The target is a bacterial DUF433 domain-containing protein, and the sequence used here may be just one domain of it.

Target sequence: MTTNVAKTQWQYLEKRPHSWRQQLCFQGRRLKAFDVWSDMIVNDMTPQEAALNWELPLAAIYEAIDYCERNQQLLKQEAEEERHRLEAKGISVESKIIA

The site spans a helical surface of mixed hydrophobic and charged residues, nearby loops and the C-terminal stretch. The binder is a nanobody (VHH), whose framework carries the loops CDR1, CDR2 and CDR3.

Starting binder: QVQLQESGGGLVQPGSSLRLSCAASGFTGNSLSDHWVRQAPGKGPEWVSIIIVVLGSTNYATSVKGRFSISRDNPSKTLYLQMNSLRPEDSAVYYCAREVPKGGRRGEYYETTIYRGQGTQVTVSS

A model of the two together, with the target as the first chain:
């Protein structure tokens, strides 16, 4: 097994081994910087709220924001690839219909 | 009480256009992504289109690319599907779906859940 974990300029982010995903995760976690960044934006969370919610240093949240803003093209490409792969596998869509 | 309600379906001739709408109510937050899915009689569900809310990016199934357009009115959170150059094989019940964060976002990874509406029938008669 190869352990070629490339060092990055990011203090709190690392690239985890993956067959096609290149975007970074928080060190020691499967949580992507994109997960936290997108959650903050769509739910109008402050960096302080995100740090509390995810139990991360505030500095890590700011680094994730900076990373995501600098890498939006990669993030778009990989979000589209992930959806395509999940839907090609026939992932079910749950329905909650209120009478 | 969350609800998604599709509208705008109908019976049309090949080559026609339709615009589907999806209204959301009862959700406490925004969605991460919105989708259109369709299901023809006797077939499994088929993904049609996605919009990723934070990125503003869209994608389509190969079968509809260039003919269908997904859009979202962010203030009202209403999702639309503009369907042009309709074909008989587009006949299906069309559902909107909303991917939202699952409660309890702590832990090693981010979890989501998907809600689907009741559907609206589109029939393209030859």
């Amino acid at each position: 097994m190869t352990t070629n974990v490339a060092k990055t300029q990011w203090q709190y982010l690392e690239k985890r081994p993956h067959s096609w995903r290149q975007q970074l995760c928080f060190q020691g976690r499967r949580l992507k910087a994109f997960d936290v960044w997108s959650d903050m934006i769509v739910n109008d969370m402050t960096p302080q709220e995100a740090a509390l919610n995810w139990e991360l240093p505030l500095a890590a949240i700011y680094e994730a924001i900076d990373y995501c803003e600098r890498n939006q093209q990669l993030l778009k490409q990989e979000a589209e690839e992930e959806r395509h792969r999940l839907e090609a596998k026939g992932i079910s869509v749950e329905s909650k219909i209120i009478a | 009480q969350v609800q998604l309600q599709e509208s705008g379906g109908g019976l049309v001739q090949p080559g026609s256009s339709l615009r589907l709408s999806c209204a959301a109510s009862g959700f406490t937050g925004n969605s991460l992504s919105d989708h259109w899915v369709r299901q023809a009689p006797g077939k499994g569900p088929e993904w049609v289109s996605i919009i990723i809310v934070v990125l503003g990016s869209t994608n389509y199934a190969t079968s509809v690319k260039g003919r269908f357009s997904i859009s979202r009115d962010n203030p009202s959170k209403t999702l639309y599907l503009q369907m042009n150059s309709l074909r008989p094989e587009d006949s299906a019940v069309y559902y909107c779906a909303r991917e939202v964060p699952k409660g309890g976002r702590r832990g090693e990874y981010y979890e989501t859940t998907i809600y689907r509406g009741q559907g609206t029938q589109v029939t393209v008669s030859s």

Every binding outcome here is predicted from a computed model of the target with the binder, and neither structures nor outcomes are measured. Residues are numbered sequentially along each chain, without an antibody scheme. All mutations are in the binder, and each trial is compared with the parent sequence, the best design up to that point.

Trial 1. What does Leu55Ser do in CDR2?

Result: It is predicted to impair binding severely. Leu55 rests against the target's Phe34, Trp37 and Lys76, whereas the serine variant cannot be placed reliably on the target. A small polar side chain probably leaves this largely aromatic patch uncovered.

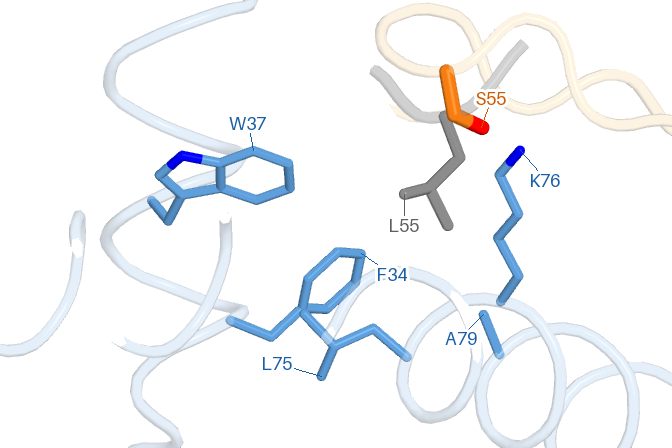
Leu55Ser overlaid on the earlier pose, with the old side chain gray, the new one orange, and target residues including Phe34, Trp37 and Lys76 blue. Only one of the repeated predictions is pictured each time, with dashes for its possible hydrogen bonds; the text goes by what most predictions agree on, which may be fewer bonds.

Trial 2. How does Ser31Ile + Tyr115Asp, in CDR1 and CDR3, fare?

Result: Predicted binding is essentially unchanged, and the pair is not kept. Ile31 packs against the target's Val42, which serine only grazed, while Asp115 gives up the tyrosine's contact with target Lys96. The pose shifts, moving binder Asn30 from Val42 toward the target's Asp35 and Asp39. Gains and losses may cancel, but neither mutation is tested alone.

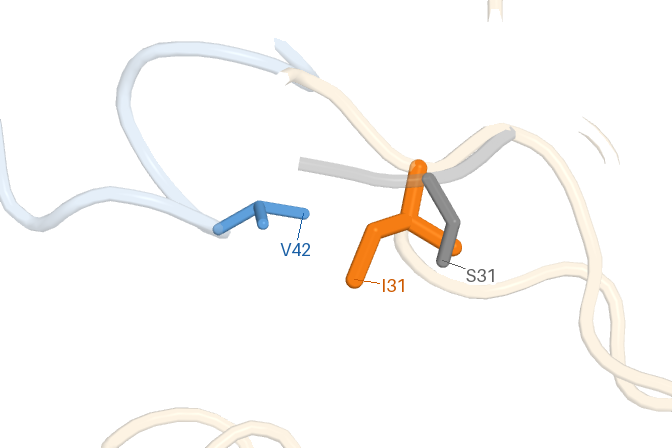
Ser31Ile beside target Val42, with the old binder overlaid on the new pose.

Trial 3. What follows from Arg105Trp in CDR3?

Result: The mutation is computed to be unfavorable. Arg105 lies against the target's Trp54 and forms a salt bridge with its Asp39. Tryptophan cannot supply that charge, which may explain the loss, though the variant's own pose is uncertain.

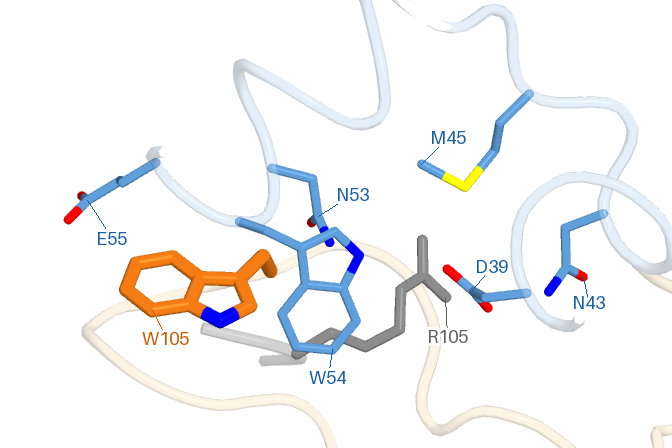
Arg105Trp overlaid on the earlier pose, near target Asp39, Trp54 and Glu55.

Trial 4. How does Ile52Asn in CDR2 affect the design?

Result: It is predicted to improve binding and enters the parent sequence. Ile52 packs against the target's Ala79, while Asn52 only brushes it in a shifted pose. The polar side chain may let the binder settle differently, but the contacts alone do not explain the gain.

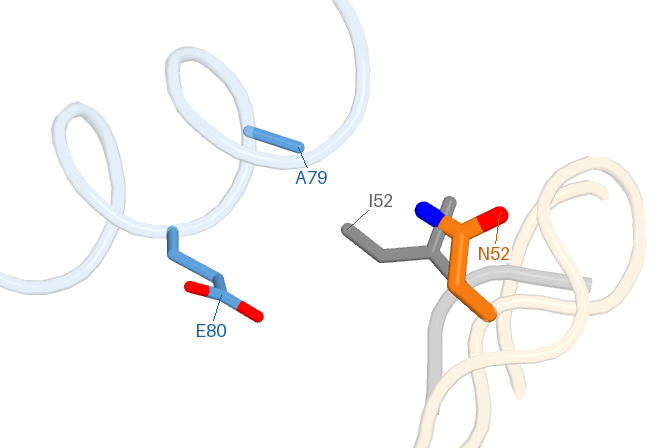
Ile52Asn with target Ala79 and Glu80.

Trial 5. What happens with Leu55Tyr in CDR2?

Result: This is computed to be strongly unfavorable. In the current parent sequence, Leu55 sits among the target's Phe34, Leu75 and Lys76; with tyrosine, no dependable arrangement emerges. Since both serine and tyrosine fare badly, the patch seems to suit a nonpolar side chain of about leucine's size.

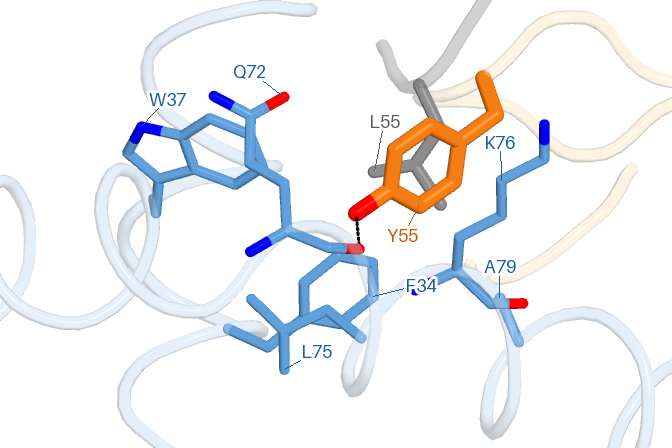
Leu55Tyr among target Phe34, Trp37, Leu75 and Lys76.

Trial 6. What is the effect of Tyr109Asp in CDR3?

Result: The mutation is computed to be about neutral and is not carried forward. Tyrosine's packing against the target's Arg30 gives way to a salt bridge with the same residue. An ion pair must pay for shedding water, so it may be worth no more than the packing it replaces.

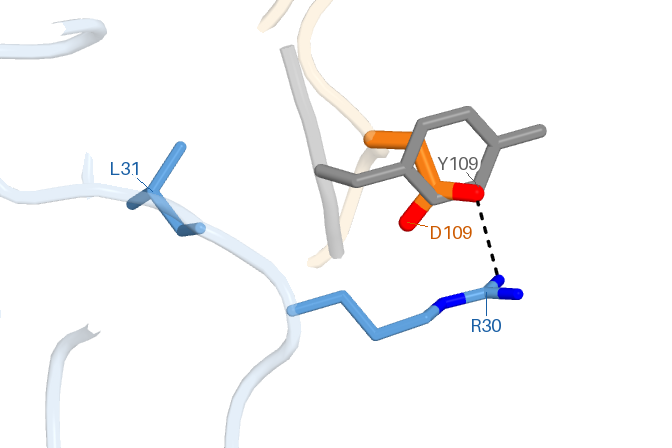
Tyr109Asp next to target Arg30 and Leu31.

Trial 7. How does the design respond to Asn30Phe in CDR1?

Result: Binding is predicted to be greatly impaired. Asn30 packs against the target's Val42, and their backbones share a hydrogen bond. The variant has no trustworthy placement, possibly because a bulky ring does not fit where the chains approach so closely.

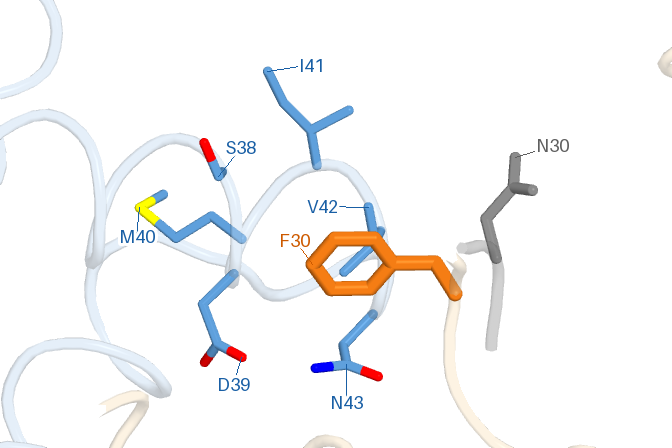
Asn30Phe overlaid on the earlier pose, near target Asp39, Val42 and Asn43.

Trial 8. What comes of Leu32Ser + Arg105Gln, in CDR1 and CDR3?

Result: Together they are computed to be highly unfavorable. In the parent sequence, Leu32 covers the target's Ser38 and Val42, while Arg105 now only skims its Asn53 and Trp54. The variant's pose is unresolved. Lost leucine packing is a plausible cause, but it cannot be separated from the loss of arginine's charge.

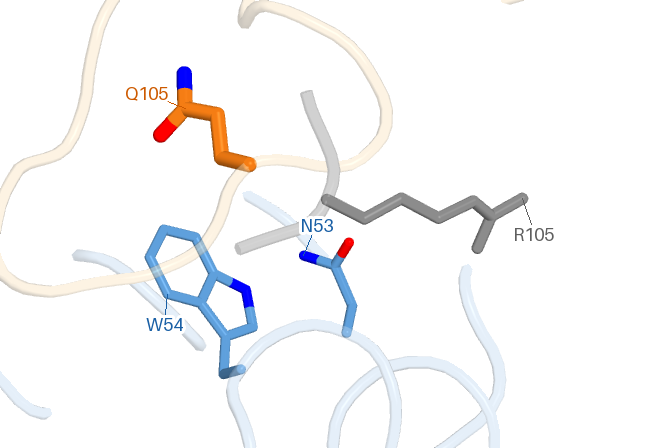
Arg105Gln with target Asn53 and Trp54.

Trial 9. What does Tyr110Gly change in CDR3?

Result: It is predicted to impair binding. Tyr110 lies against the target's Asp35, Asp39 and Trp54 and hydrogen-bonds to Asp39. Glycine keeps no lasting contact, and binder Leu32 also loses its packing against target Val42. Tyrosine probably suits this spot because it offers both a ring for packing and a hydroxyl for the carboxylate.

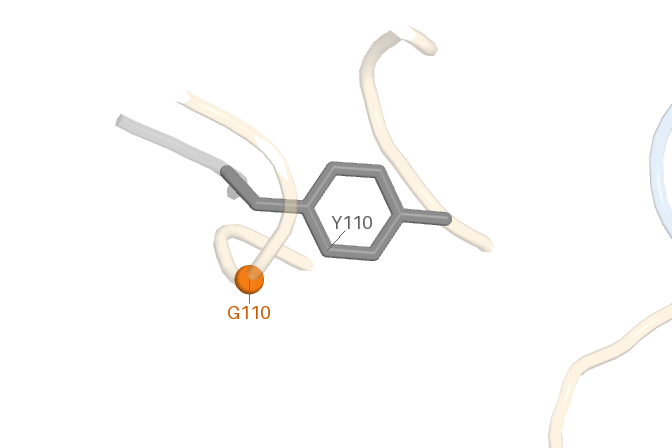
Tyr110Gly with the old binder overlaid on the new pose and no target residue near enough to draw.

Trial 10. How does Asn30Val in CDR1 compare?

Result: Valine is computed to be very unfavorable. The model no longer places the binder with confidence, so asparagine's packing and backbone hydrogen bond with target Val42 cannot be confirmed in the variant. Valine is far smaller than phenylalanine, making bulk alone an unlikely explanation. Asparagine's polarity or backbone preferences may help shape the loop.

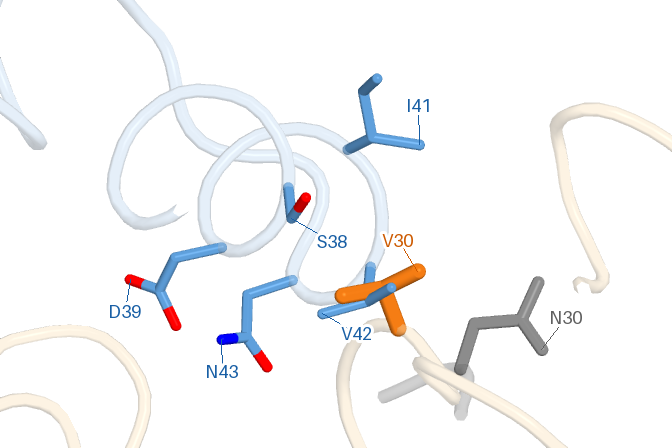
Asn30Val overlaid on the earlier pose, beside target Ile41, Val42 and Asn43.

Trial 11. What happens when CDR3 carries Ile114Leu?

Result: The swap is predicted to impair binding sharply. Ile114 contacts the target's Ile97 in the parent sequence, and the leucine variant yields no reliable complex. These side chains differ only in branching, so shape may matter, but that contact does not readily explain so large an effect.

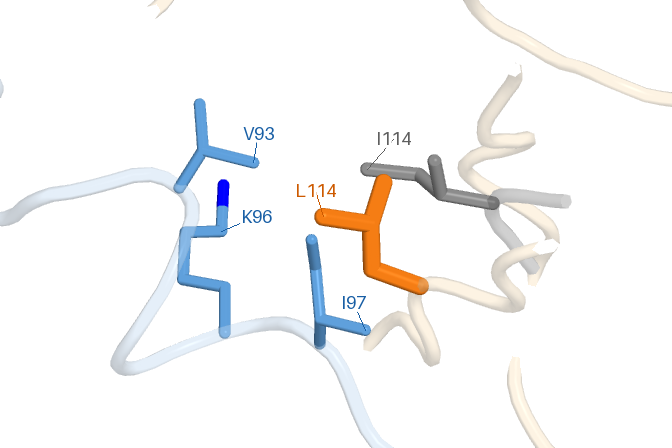
Ile114Leu near target Val93, Lys96 and Ile97.

Trial 12. What does Val54Pro + Gly107Phe do in CDR2 and CDR3?

Result: The pair is computed to be favorable, and both join Asn52 in the parent sequence. Val54 contacts the target's Phe34, Trp37, Ser38 and Ile41, of which Pro54 retains Trp37 and Ser38. Gly107 hardly reaches the target, whereas Phe107 packs against its Glu55 and makes a backbone hydrogen bond to its Arg29. The pose shifts, bringing binder Ile50 against target Arg83 and binder Leu55 against target Trp37. Adding proline and replacing glycine could each stiffen a loop, but neither can be credited alone.

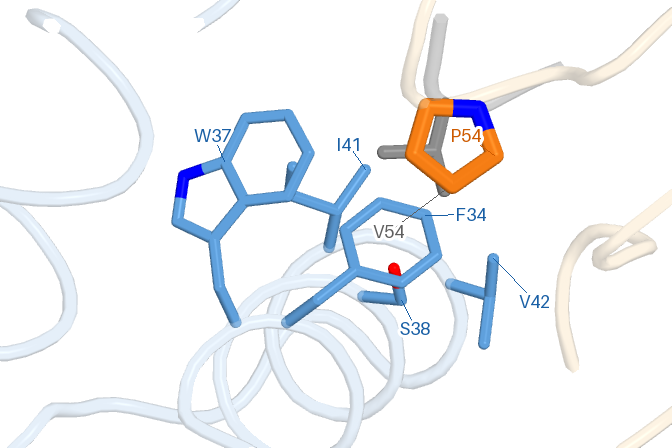
Val54Pro among target Phe34, Trp37, Ser38 and Ile41.

Trial 13. What follows from Gly29Ser in CDR1?

Result: Binding is predicted to improve, and Ser29 is added to the parent sequence. Glycine makes only glancing contact with the target's Val42, and serine is similarly light on Val42 and Asn43. These contacts explain little; serine may steady the loop beside binder Asn30.

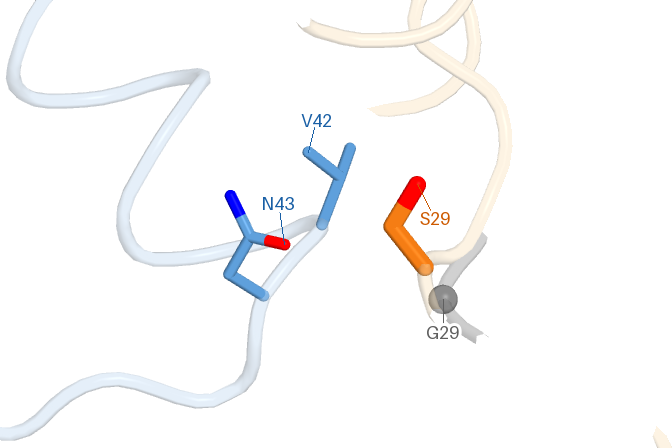
Gly29Ser beside target Val42 and Asn43.

Trial 14. How does Asn59Arg + Pro101Tyr, in CDR2 and CDR3, turn out?

Result: The combination is computed to be strongly unfavorable. Asn59 hydrogen-bonds to the target's Glu80; Arg59 forms a salt bridge there but also brings its positive charge close to target Arg83. Position 101 trades packing against target Val42 for Asp39. The pose shifts, and despite some new packing, binder Leu32, Val37 and Trp47 lose contact with target Ser38, Val93 and Glu87, respectively. Charge repulsion or the loss of proline's rigidity could contribute.

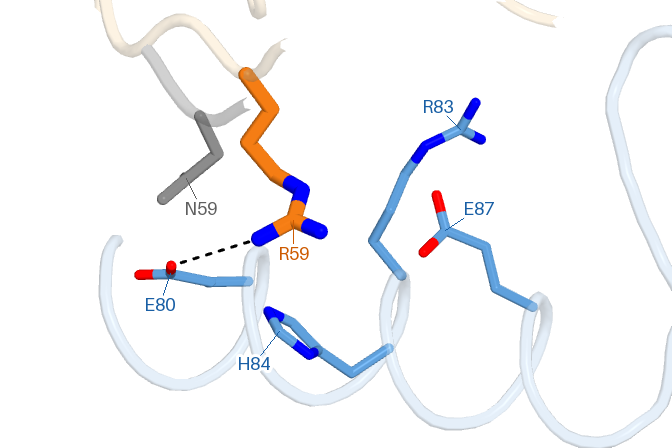
Asn59Arg with target Glu80, Arg83, His84 and Glu87.

Trial 15. What is the effect of Leu32Tyr in CDR1?

Result: It is predicted to impair binding greatly. Tyr32 keeps leucine's contact with the target's Ser38 and adds a hydrogen bond to Asp39, but leaves Val42. Binder Asn30 exchanges its backbone-to-backbone bond with Val42 for a different hydrogen bond, and binder Pro54 moves from target Trp37 and Ile41 to Val42. The new polar contact apparently cannot offset the disturbed fit.

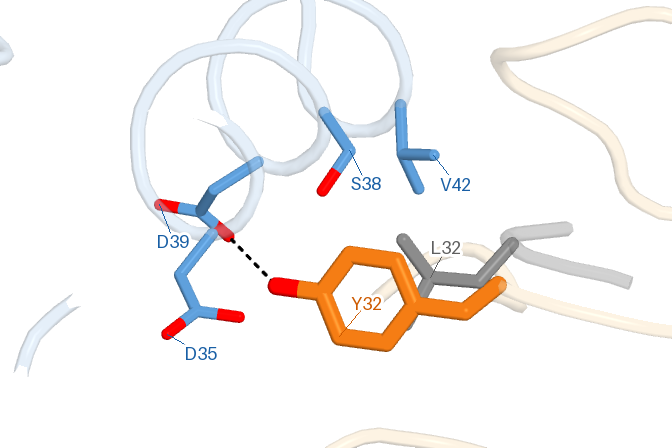
Leu32Tyr near target Asp35, Ser38, Asp39 and Val42.

Trial 16. How does Asn30Ser in CDR1 fare?

Result: Serine is computed to be highly unfavorable. It preserves both the packing and the backbone hydrogen bond with target Val42, so the local contacts do not explain the loss. The pose shifts: binder Ile114 gains target Ile97, but binder Val37, Trp47 and Pro54 lose target Val93, Glu87 and Ile41, respectively. Taken with phenylalanine and valine, this suggests that asparagine helps position the binder in a way that polarity alone does not.

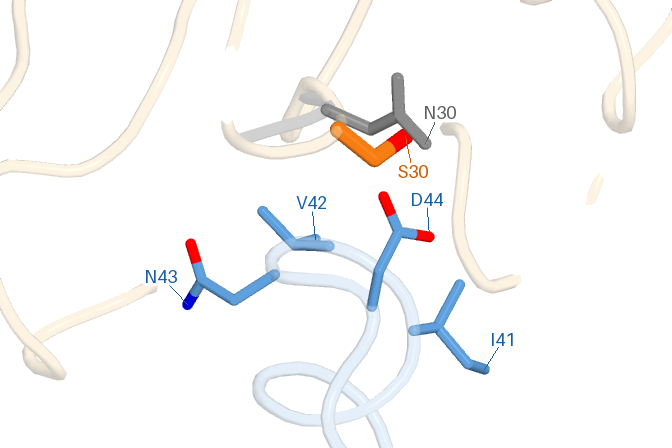
Asn30Ser beside target Ile41, Val42, Asn43 and Asp44.

The best design overall comes from trial 13 and carries Gly29Ser + Ile52Asn + Val54Pro + Gly107Phe. It is predicted to bind far better than the starting binder, and its interface is modeled with confidence.

Final binder: QVQLQESGGGLVQPGSSLRLSCAASGFTSNSLSDHWVRQAPGKGPEWVSIINVPLGSTNYATSVKGRFSISRDNPSKTLYLQMNSLRPEDSAVYYCAREVPKGGRRFEYYETTIYRGQGTQVTVSS

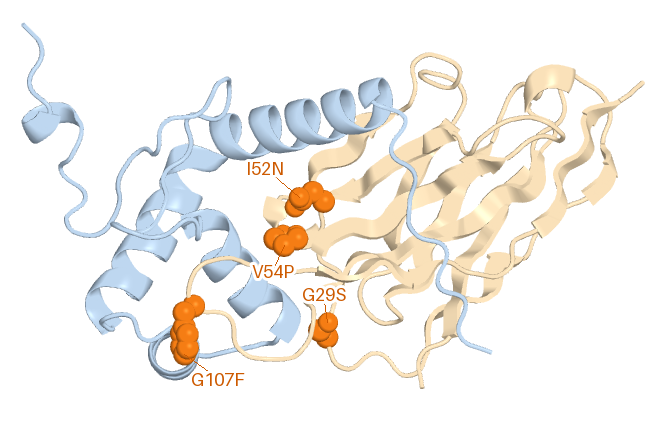
The whole final complex, with the target pale blue, the binder pale orange and side chains that differ from the start as orange spheres.

For this target, the predictions favor a binder with leucine at 55 against the target's Phe34, Trp37, Leu75 and Lys76, and with asparagine at 30 and leucine at 32 around its Val42. In CDR3 they favor tyrosine at 110 for packing and hydrogen bonding at target Asp39, and isoleucine at 114 against the C-terminal stretch. Arginine is preferred to tryptophan at 105, where it ends up paired with target Glu55. Around these positions, they favor binder Ser29, Asn52 and the Pro54 and Phe107 pair, perhaps through loop shape and overall seating, while 109 accepts either tyrosine or aspartate.

The predictions argue against serine or tyrosine at 55, tyrosine at 32, replacing Asn30, removing the side chain at 110, and combining Arg59 with Tyr101. They also caution against assuming that a conservative swap is harmless, or that a new salt bridge or hydrogen bond will repay the packing lost in making it.